User: The target is antibiotic biosynthesis monooxygenase from Enterobacterales.

Target sequence: MALWQATFIFEKREYDDEFYALNKQIEQATLQSTGYLGMDSFRSADGKRLINNYYWSEREGMDASINDAHHLQAKQKSTQWIAGYQVIIAQIESTHNHQLEHPLQSFSHR

Starting nanobody, numbered sequentially: QVQLVESGGGLVQAGGSLRLSCAASGYTSDIFLMGWYRQAPGKERELVAGINVLNGSSYYADSVKGRFTISRDNAKNTVYLQMNSLKPEDTAVYYCAALVQTGGTKRYWGQGTQVTVSS

Predicted starting complex, target first:
Amino acid sequence: MALWQATFIFEKREYDDEFYALNKQIEQATLQSTGYLGMDSFRSADGKRLINNYYWSEREGMDASINDAHHLQAKQKSTQWIAGYQVIIAQIESTHNHQLEHPLQSFSHR
Amino acid sequence: QVQLVESGGGLVQAGGSLRLSCAASGYTSDIFLMGWYRQAPGKERELVAGINVLNGSSYYADSVKGRFTISRDNAKNTVYLQMNSLKPEDTAVYYCAALVQTGGTKRYWGQGTQVTVSS
């Protein structure tokens, strides 16, 4: 089973009601995307960056989530809400877990 | 909080069939994924099958493809695992899991139901 990851790293500027409404729609599309397995969220040590990692068992579901119309609209308007961002798209070559709650905890590759 | 109750386990001869059920209760509105895992003595818990309860798409471990089928009844907040052509290697405790996303993803487990396949 191939596994896919999208990682979003960003620094917040300021969020308004338009942002929250659009983000809710993006989340709903992601939750219904084919093969979606879940996500985890971290902050950088200095607290300035939010790191969100999303996981899928199907490339098609990841691509649909990234290319969702609400997500593209948010990206186009992102400069008022986000000071900067980085996106990483990857196929996971291997994963290993020991006693950590994680979306991939039962998908070990050896 | 989400509570999960498995049922339908038991003793069956090789080549036989069983149907497992998992009923979810409590705060079920944020569940997006439900699935079945199994654990044999001395082994790690492994994925068997999962289903997205929002759209019905499903996935299977390679070891059970073509033999097991996961399905859902959203009106009952229940998922089923139909297990056909059972082998002694399928002997394990089968656990239901539900995944909820409210910020990050959180997983809830049932108590498990024993499946024993005799040769």
């Amino acid at each position: 089973m191939a596994l896919w990851q999208a990682t979003f790293i960003f620094e917040k500027r300021e969020y308004d009601d338009e942002f929250y409404a659009l983000n809710k729609q993006i989340e709903q599309a992601t939750l219904q995307s084919t093969g979606y397995l879940g996500m985890d969220s971290f902050r950088s040590a200095d607290g300035k960056r939010l790191i969100n990692n999303y996981y899928w068992s199907e490339r098609e579901g990841m691509d649909a989530s990234i290319n969702d119309a609400h997500h593209l609209q948010a990206k186009q308007k992102s400069t008022q809400w986000i000071a900067g961002y980085q996106v990483i798209i990857a196929q996971i070559e291997s994963t290993h877990n020991h006693q950590l709650e994680h979306p991939l905890q039962s998908f070990s590759h050896r | 909080q989400v509570q999960l109750v498995e049922s339908g386990g038991g003793l069956v001869q090789a080549g036989g069939s069983l149907r497992l059920s998992c009923a979810a209760s409590g705060y079920t509105s944020d569940i997006f994924l439900m699935g079945w895992y199994r654990q044999a003595p001395g082994k790690e818990r492994e994925l068997v099958a999962g289903i997205n309860v929002l759209n019905g798409s499903s996935y299977y471990a390679d070891s059970v493809k073509g033999r097991f089928t996961i399905s859902r009844d959203n009106a009952k907040n229940t998922v089923y695992l139909q297990m056909n052509s059972l082998k002694p290697e399928d002997t394990a405790v089968y656990y239901c899991a539900a995944l909820v996303q409210t910020g990050g993803t959180k997983r809830y487990w049932g108590q498990g139901t024993q499946v024993t396949v005799s040769s």

Reply: All structures and binding effects here are model predictions, so experiments might show something different.

User: What does the mutant with N52I in CDR2 and R107F in CDR3 do?

Reply: Predicted affinity is far lower. Binder Asn52 originally hydrogen-bonds to the backbone of target Leu31, and binder Arg107 to target Gln105. Neither new side chain can do that, but with no reliable pose, the cause is uncertain.

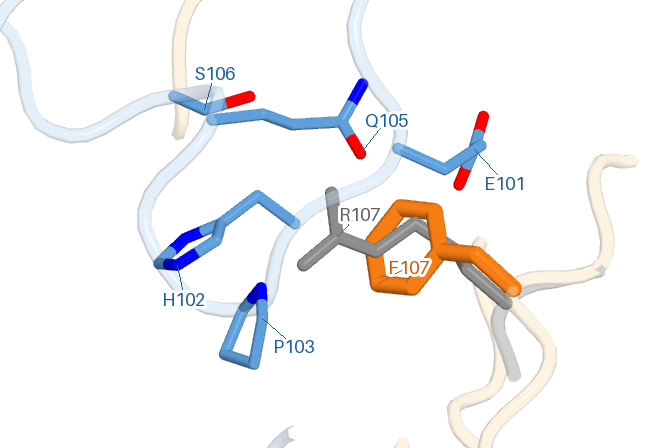
R107F overlaid on the earlier pose, with the old side chain gray, the new one orange and target residues, including Pro103 and Gln105, blue. Each close-up shows one of several predicted models, with close polar atoms joined by dashes; a bond that most other predictions lack is treated as absent in the text.

User: And L33N in CDR1 with N55S in CDR2?

Reply: The modelled interaction gets stronger, making this the working design. Binder Asn33 only grazes target Tyr36, as leucine does, and binder Ser55 preserves the hydrogen bond to target Gln32's backbone. These contacts don't explain the gain.

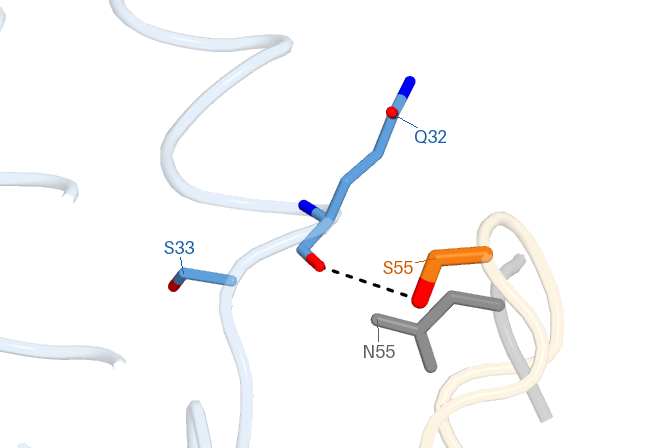
N55S beside target Gln32 and Ser33.

User: What about L99V, Q101I and G103V in CDR3?

Reply: Together they are predicted to be very damaging, leaving no dependable pose. Binder Leu99 and Gly103 hardly reach the target, whereas Gln101 rests against target Leu31, Tyr36 and Met39 and hydrogen-bonds to Tyr36. Losing that bond is one plausible cause.

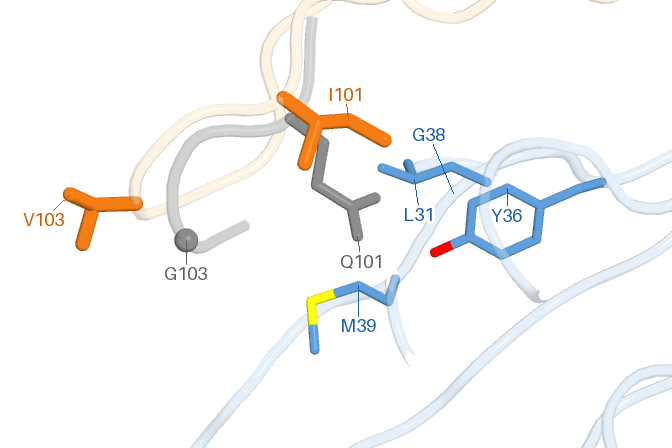
Q101I and G103V overlaid on the earlier pose near target Leu31, Tyr36 and Met39.

User: How does N52L fare alone?

Reply: Predicted affinity is lower. Binder Leu52 lies against target Thr34 and Gly35, giving up asparagine's contact with Gln32 and its bond to the Leu31 backbone. The new packing apparently doesn't compensate.

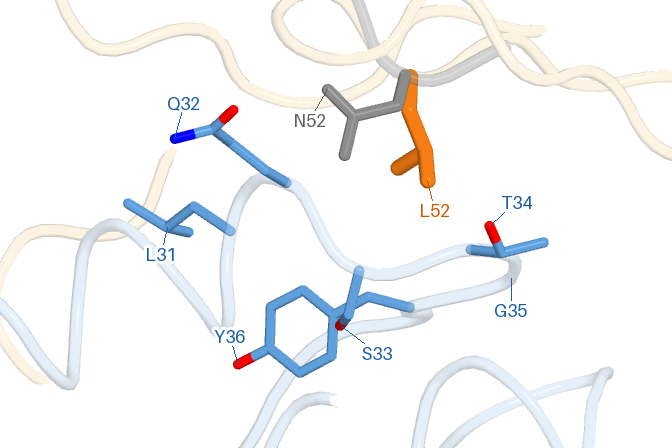
N52L near target Leu31, Gln32, Thr34 and Gly35.

User: What if F32R in CDR1 accompanies the reversion S55N?

Reply: The modelled interaction gets much weaker, and the pose is unresolved. Binder Asn55 already bonds to target Gln32 in the starting design, so suspicion falls on arginine, which puts a charge where binder Phe32 covers the largely hydrophobic target residues Leu31, Tyr36 and Leu37.

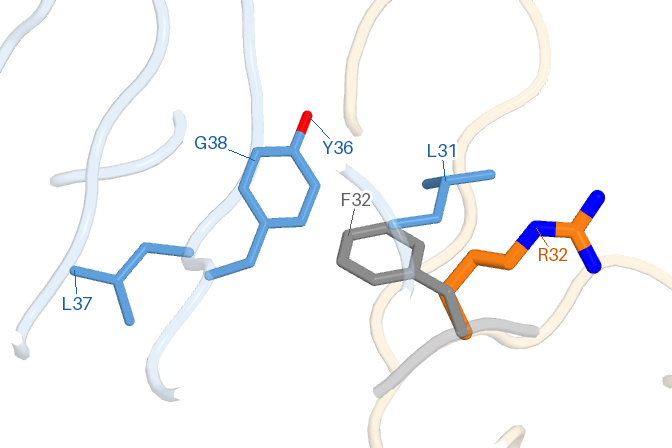
F32R beside target Leu31, Tyr36 and Leu37.

User: What does G104S do in CDR3?

Reply: It is predicted to be tolerated, with essentially no change, and isn't kept. Binder Gly104 just brushes target Met39, while serine meets target Asp40 and hydrogen-bonds to the Ser41 backbone. That bond may merely replace one with water.

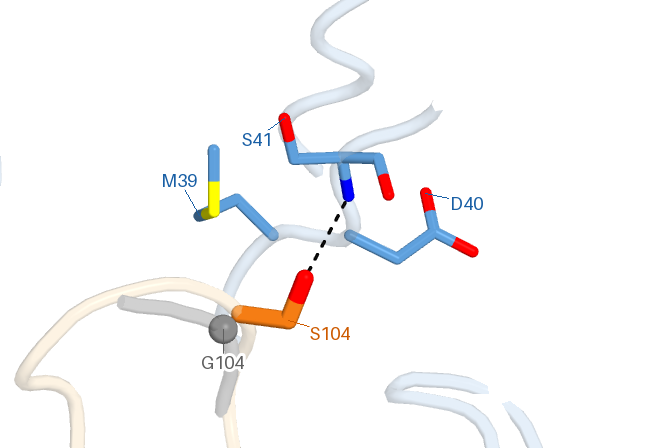
G104S beside target Met39, Asp40 and Ser41.

User: How about N33I, Y59K and T105H, one in each CDR?

Reply: Predicted affinity is much lower. Binder Ile33 still skims target Tyr36, but Lys59 loses tyrosine's packing against target Gly35 and Leu37. Binder His105 trades threonine's bonds to the target Met39 backbone for contacts with Glu101, His102 and Pro103. Framework Leu47 also leaves target Met1 and Phe107, suggesting the nanobody shifts.

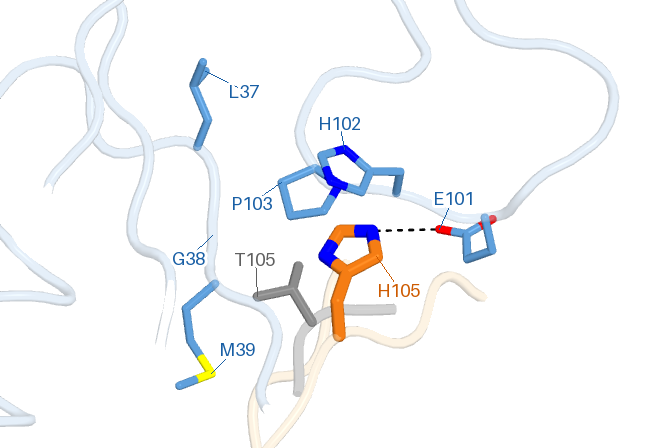
T105H with target Met39, Glu101, His102 and Pro103.

User: And N52D by itself?

Reply: It is predicted to be severely damaging, and no credible pose emerges. Binder Asn52 probably donates its hydrogen bond to target Leu31's backbone carbonyl. Aspartate is similar in size but would face that oxygen with a negative charge.

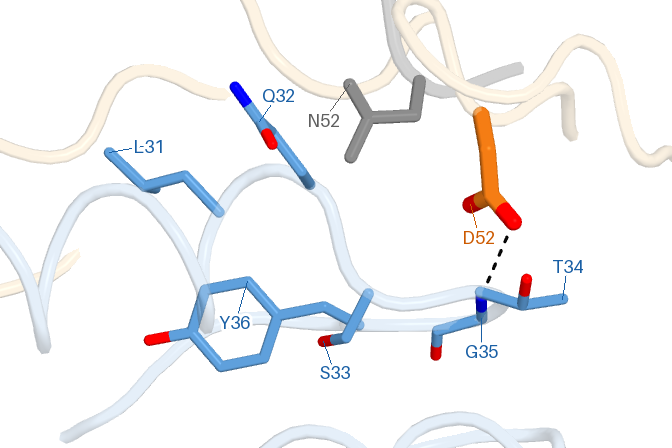
N52D near target Leu31 and Gln32.

User: What happens with R107F alone?

Reply: This replacement is predicted to be advantageous and joins the working design. Binder Arg107 bonds to target Pro103's backbone at this stage. Phenylalanine instead nestles against target Glu101, His102, Pro103 and Gln105, while its backbone bonds to Glu101. A flat ring seems to suit this loop.

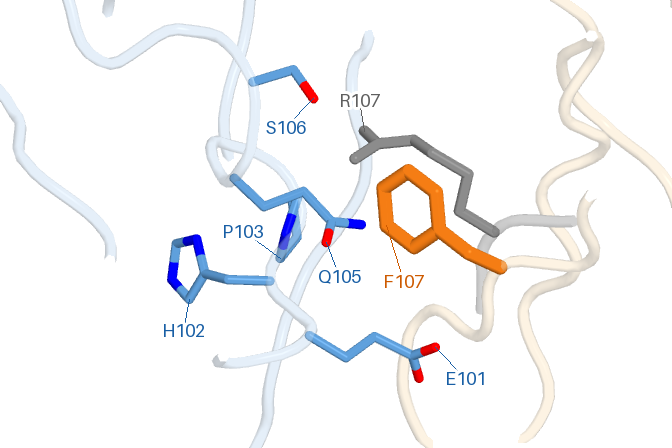
R107F against target Glu101, His102, Pro103 and Gln105.

User: Does L54Y in CDR2 make a difference?

Reply: Predicted affinity is about the same, so leucine stays. Either binder side chain leans on target Leu31 and Gln32, and the larger ring finds no new partner.

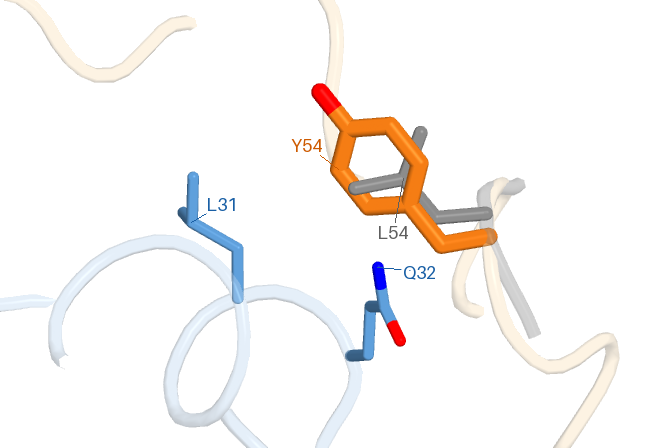
L54Y beside target Leu31 and Gln32.

User: What about L54V, S55F and Y59T together?

Reply: The modelled interaction gets far weaker. Binder Val54 and Phe55 both contact target Gln32, but valine no longer reaches Leu31. Binder Thr59 loses tyrosine's hold on target Leu37, and binder Phe32 leaves target Gly38. Thinner hydrophobic packing may be responsible, though no replacement is isolated.

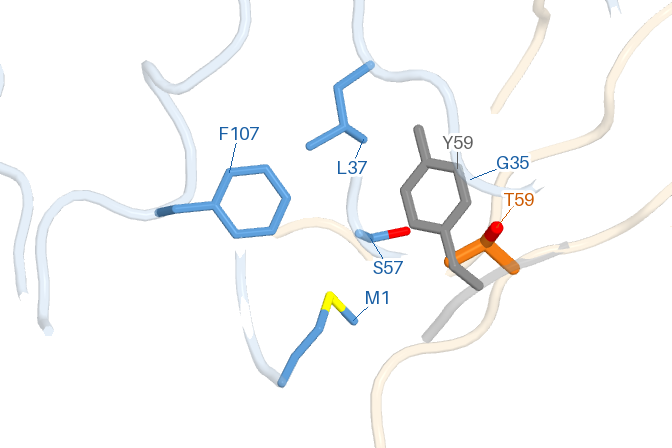
Y59T near target Met1, Gly35, Leu37 and Ser57.

User: And Q101I with F107Y?

Reply: The pair is predicted to be highly damaging. Binder Ile101 keeps target Leu31 but loses Tyr36 and Met39. Binder Tyr107 bonds to target Pro103's backbone yet stops packing against Glu101 and His102. A new salt bridge from binder Lys106 to target Glu101 evidently doesn't offset the losses.

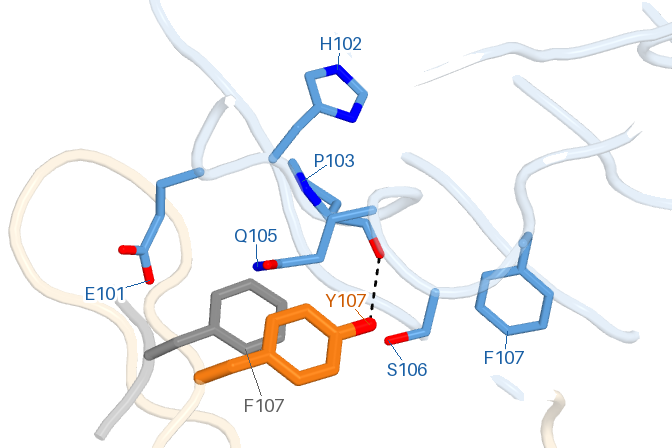
F107Y beside target Glu101, His102, Pro103 and Gln105.

User: What comes of N52I, V100T and G104S?

Reply: Predicted affinity is higher, and all three enter the working design. Binder Ile52 exchanges the bond to target Leu31 for packing against Gln32 and Tyr36, though binder Leu54 loses Leu31. Binder Ser104 hydrogen-bonds to target Asp40 and the Ser41 backbone, while position 100 still has no lasting contact. Since G104S alone is neutral earlier, isoleucine may contribute, but the credit can't be divided.

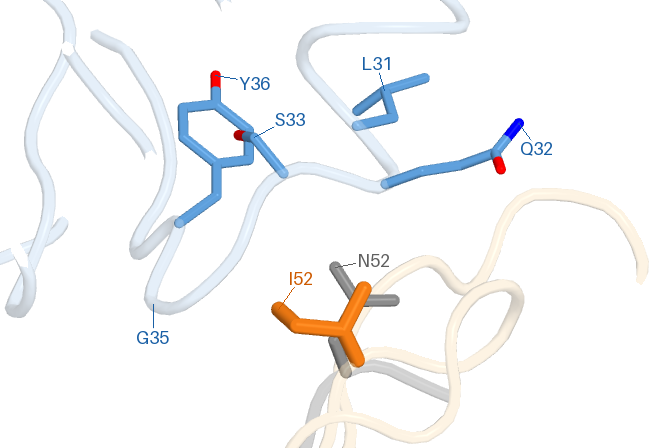
N52I beside target Leu31, Gln32 and Tyr36.

User: How do I52Y, G103V and K106D fare?

Reply: The modelled interaction gets much weaker, with no trustworthy pose. Tyrosine may be too bulky for binder Ile52's place against target Gln32 and Tyr36. Valine could also restrict CDR3 near target Met39, and aspartate could repel target Glu101, which binder Lys106 only skirts.

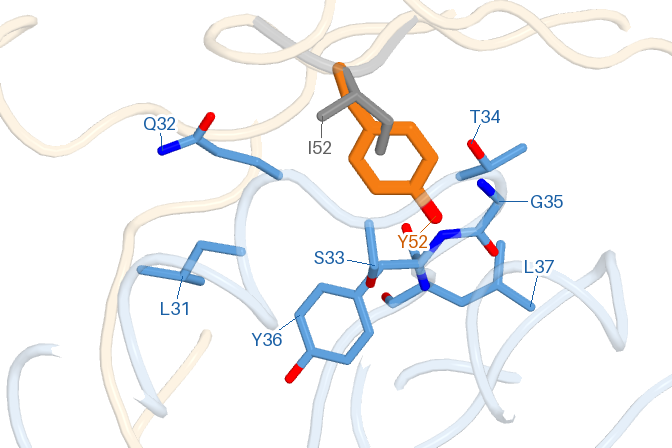
I52Y overlaid on the earlier pose near target Gln32 and Tyr36.

User: What does N33M do?

Reply: It is predicted to be damaging. Binder Asn33 now hydrogen-bonds to target Tyr36's backbone, whereas methionine makes no stable contact. Binder Tyr59 picks up a bond to that backbone, but Ile52 loses target Tyr36, and Leu47 and Ser104 lose bonds to target Ser106 and Asp40. Asparagine may help seat the wider interface.

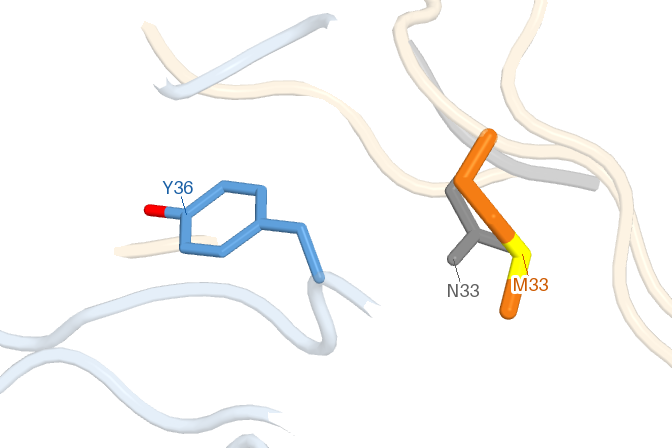
N33M beside target Tyr36.

User: And Q101Y?

Reply: Predicted affinity is far lower. Binder Tyr101 still meets target Leu31 and Met39 but loses Tyr36, hydrogen bond included. Binder Ser104's bonds to target Asp40 and Ser41 vanish too, as does Leu47's to target Ser106, suggesting the ring disturbs the fit.

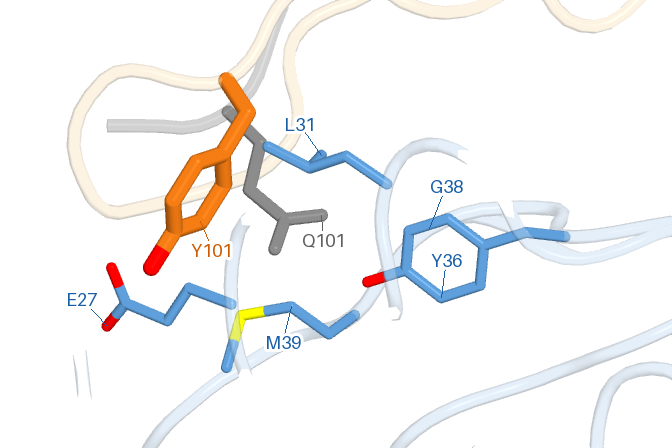
Q101Y among target Leu31, Tyr36 and Met39.

User: What about Q101L, K106S and F107T?

Reply: The combination is predicted to be very damaging and yields no convincing pose. Binder Lys106 has little contact to lose, but leucine cannot copy Gln101's bond to target Tyr36, and threonine lacks the ring that covers target His102 and Pro103. Either loss could matter.

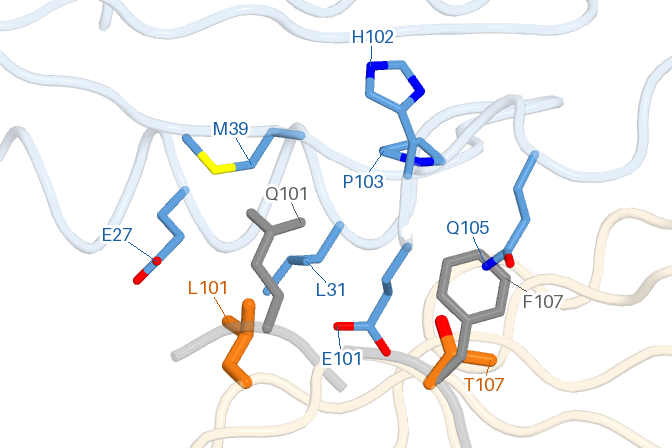
Q101L and F107T overlaid on the earlier pose near target Leu31, Met39, His102 and Pro103.

User: And Q101L with L54P and Y59H?

Reply: The modelled interaction again gets far weaker, without a settled pose. Besides removing the bond to target Tyr36, this mutant alters the binder side chains resting on target Gln32 and Leu37, and proline may distort CDR2. Their separate effects are unknown.

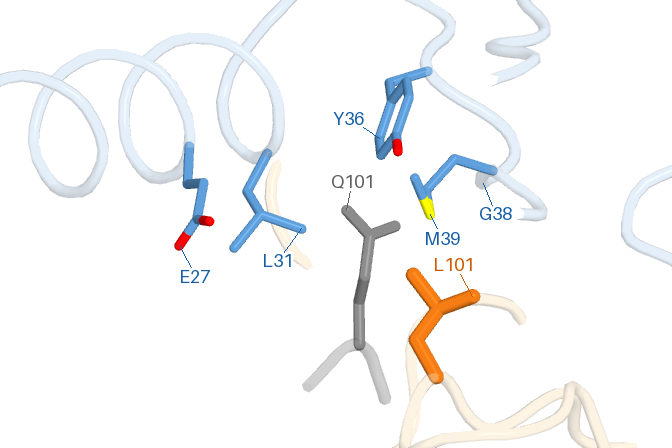
Q101L near target Leu31, Tyr36 and Met39.

User: Which design comes out best overall?

Reply: The working design carrying L33N, N52I, N55S, V100T, G104S and R107F has a confidently modelled interface and much higher predicted affinity than the start. N52I and R107F are predicted to be very damaging as a pair in the starting nanobody, so their surroundings seem to matter.

Its sequence: QVQLVESGGGLVQAGGSLRLSCAASGYTSDIFNMGWYRQAPGKERELVAGIIVLSGSSYYADSVKGRFTISRDNAKNTVYLQMNSLKPEDTAVYYCAALTQTGSTKFYWGQGTQVTVSS

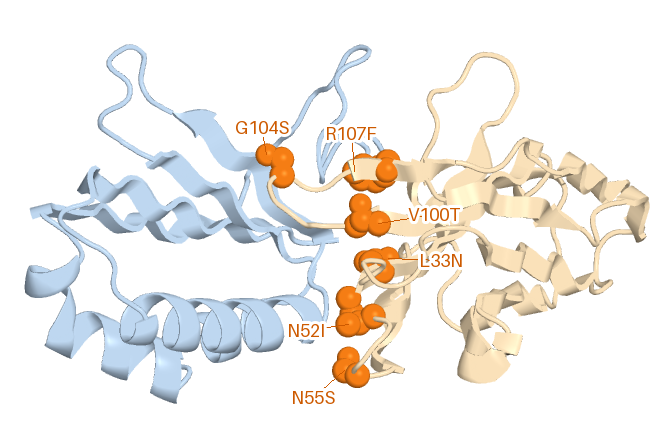
The whole final complex, with the target pale blue, the binder pale orange and side chains that differ from the start as orange spheres.

User: What does this target want from a binder?

Reply: The predictions favor hydrophobic cover over the target's Leu31 to Met39 stretch, with precisely placed hydrogen bonds. On the binder, that means aromatic Phe32 and Tyr59 against target Leu37, Asn33 bonding to target Tyr36's backbone, and Thr105 pairing with target Met39's backbone, though the evidence for positions 32, 59 and 105 comes from combined replacements. Binder Gln101 supplies a slim polar side chain for target Tyr36, and every mutant replacing it has far lower predicted affinity.

The target loop around Pro103 favors phenylalanine over arginine at binder position 107. Near target Gln32, binder position 52 accepts asparagine or, in the right setting, isoleucine, and position 54 takes leucine or tyrosine. A small polar serine fits binder positions 55 and 104.

The predictions argue against aspartate or leucine at binder position 52, methionine at 33, a ring or purely hydrophobic side chain at 101, and probably a charge at 32.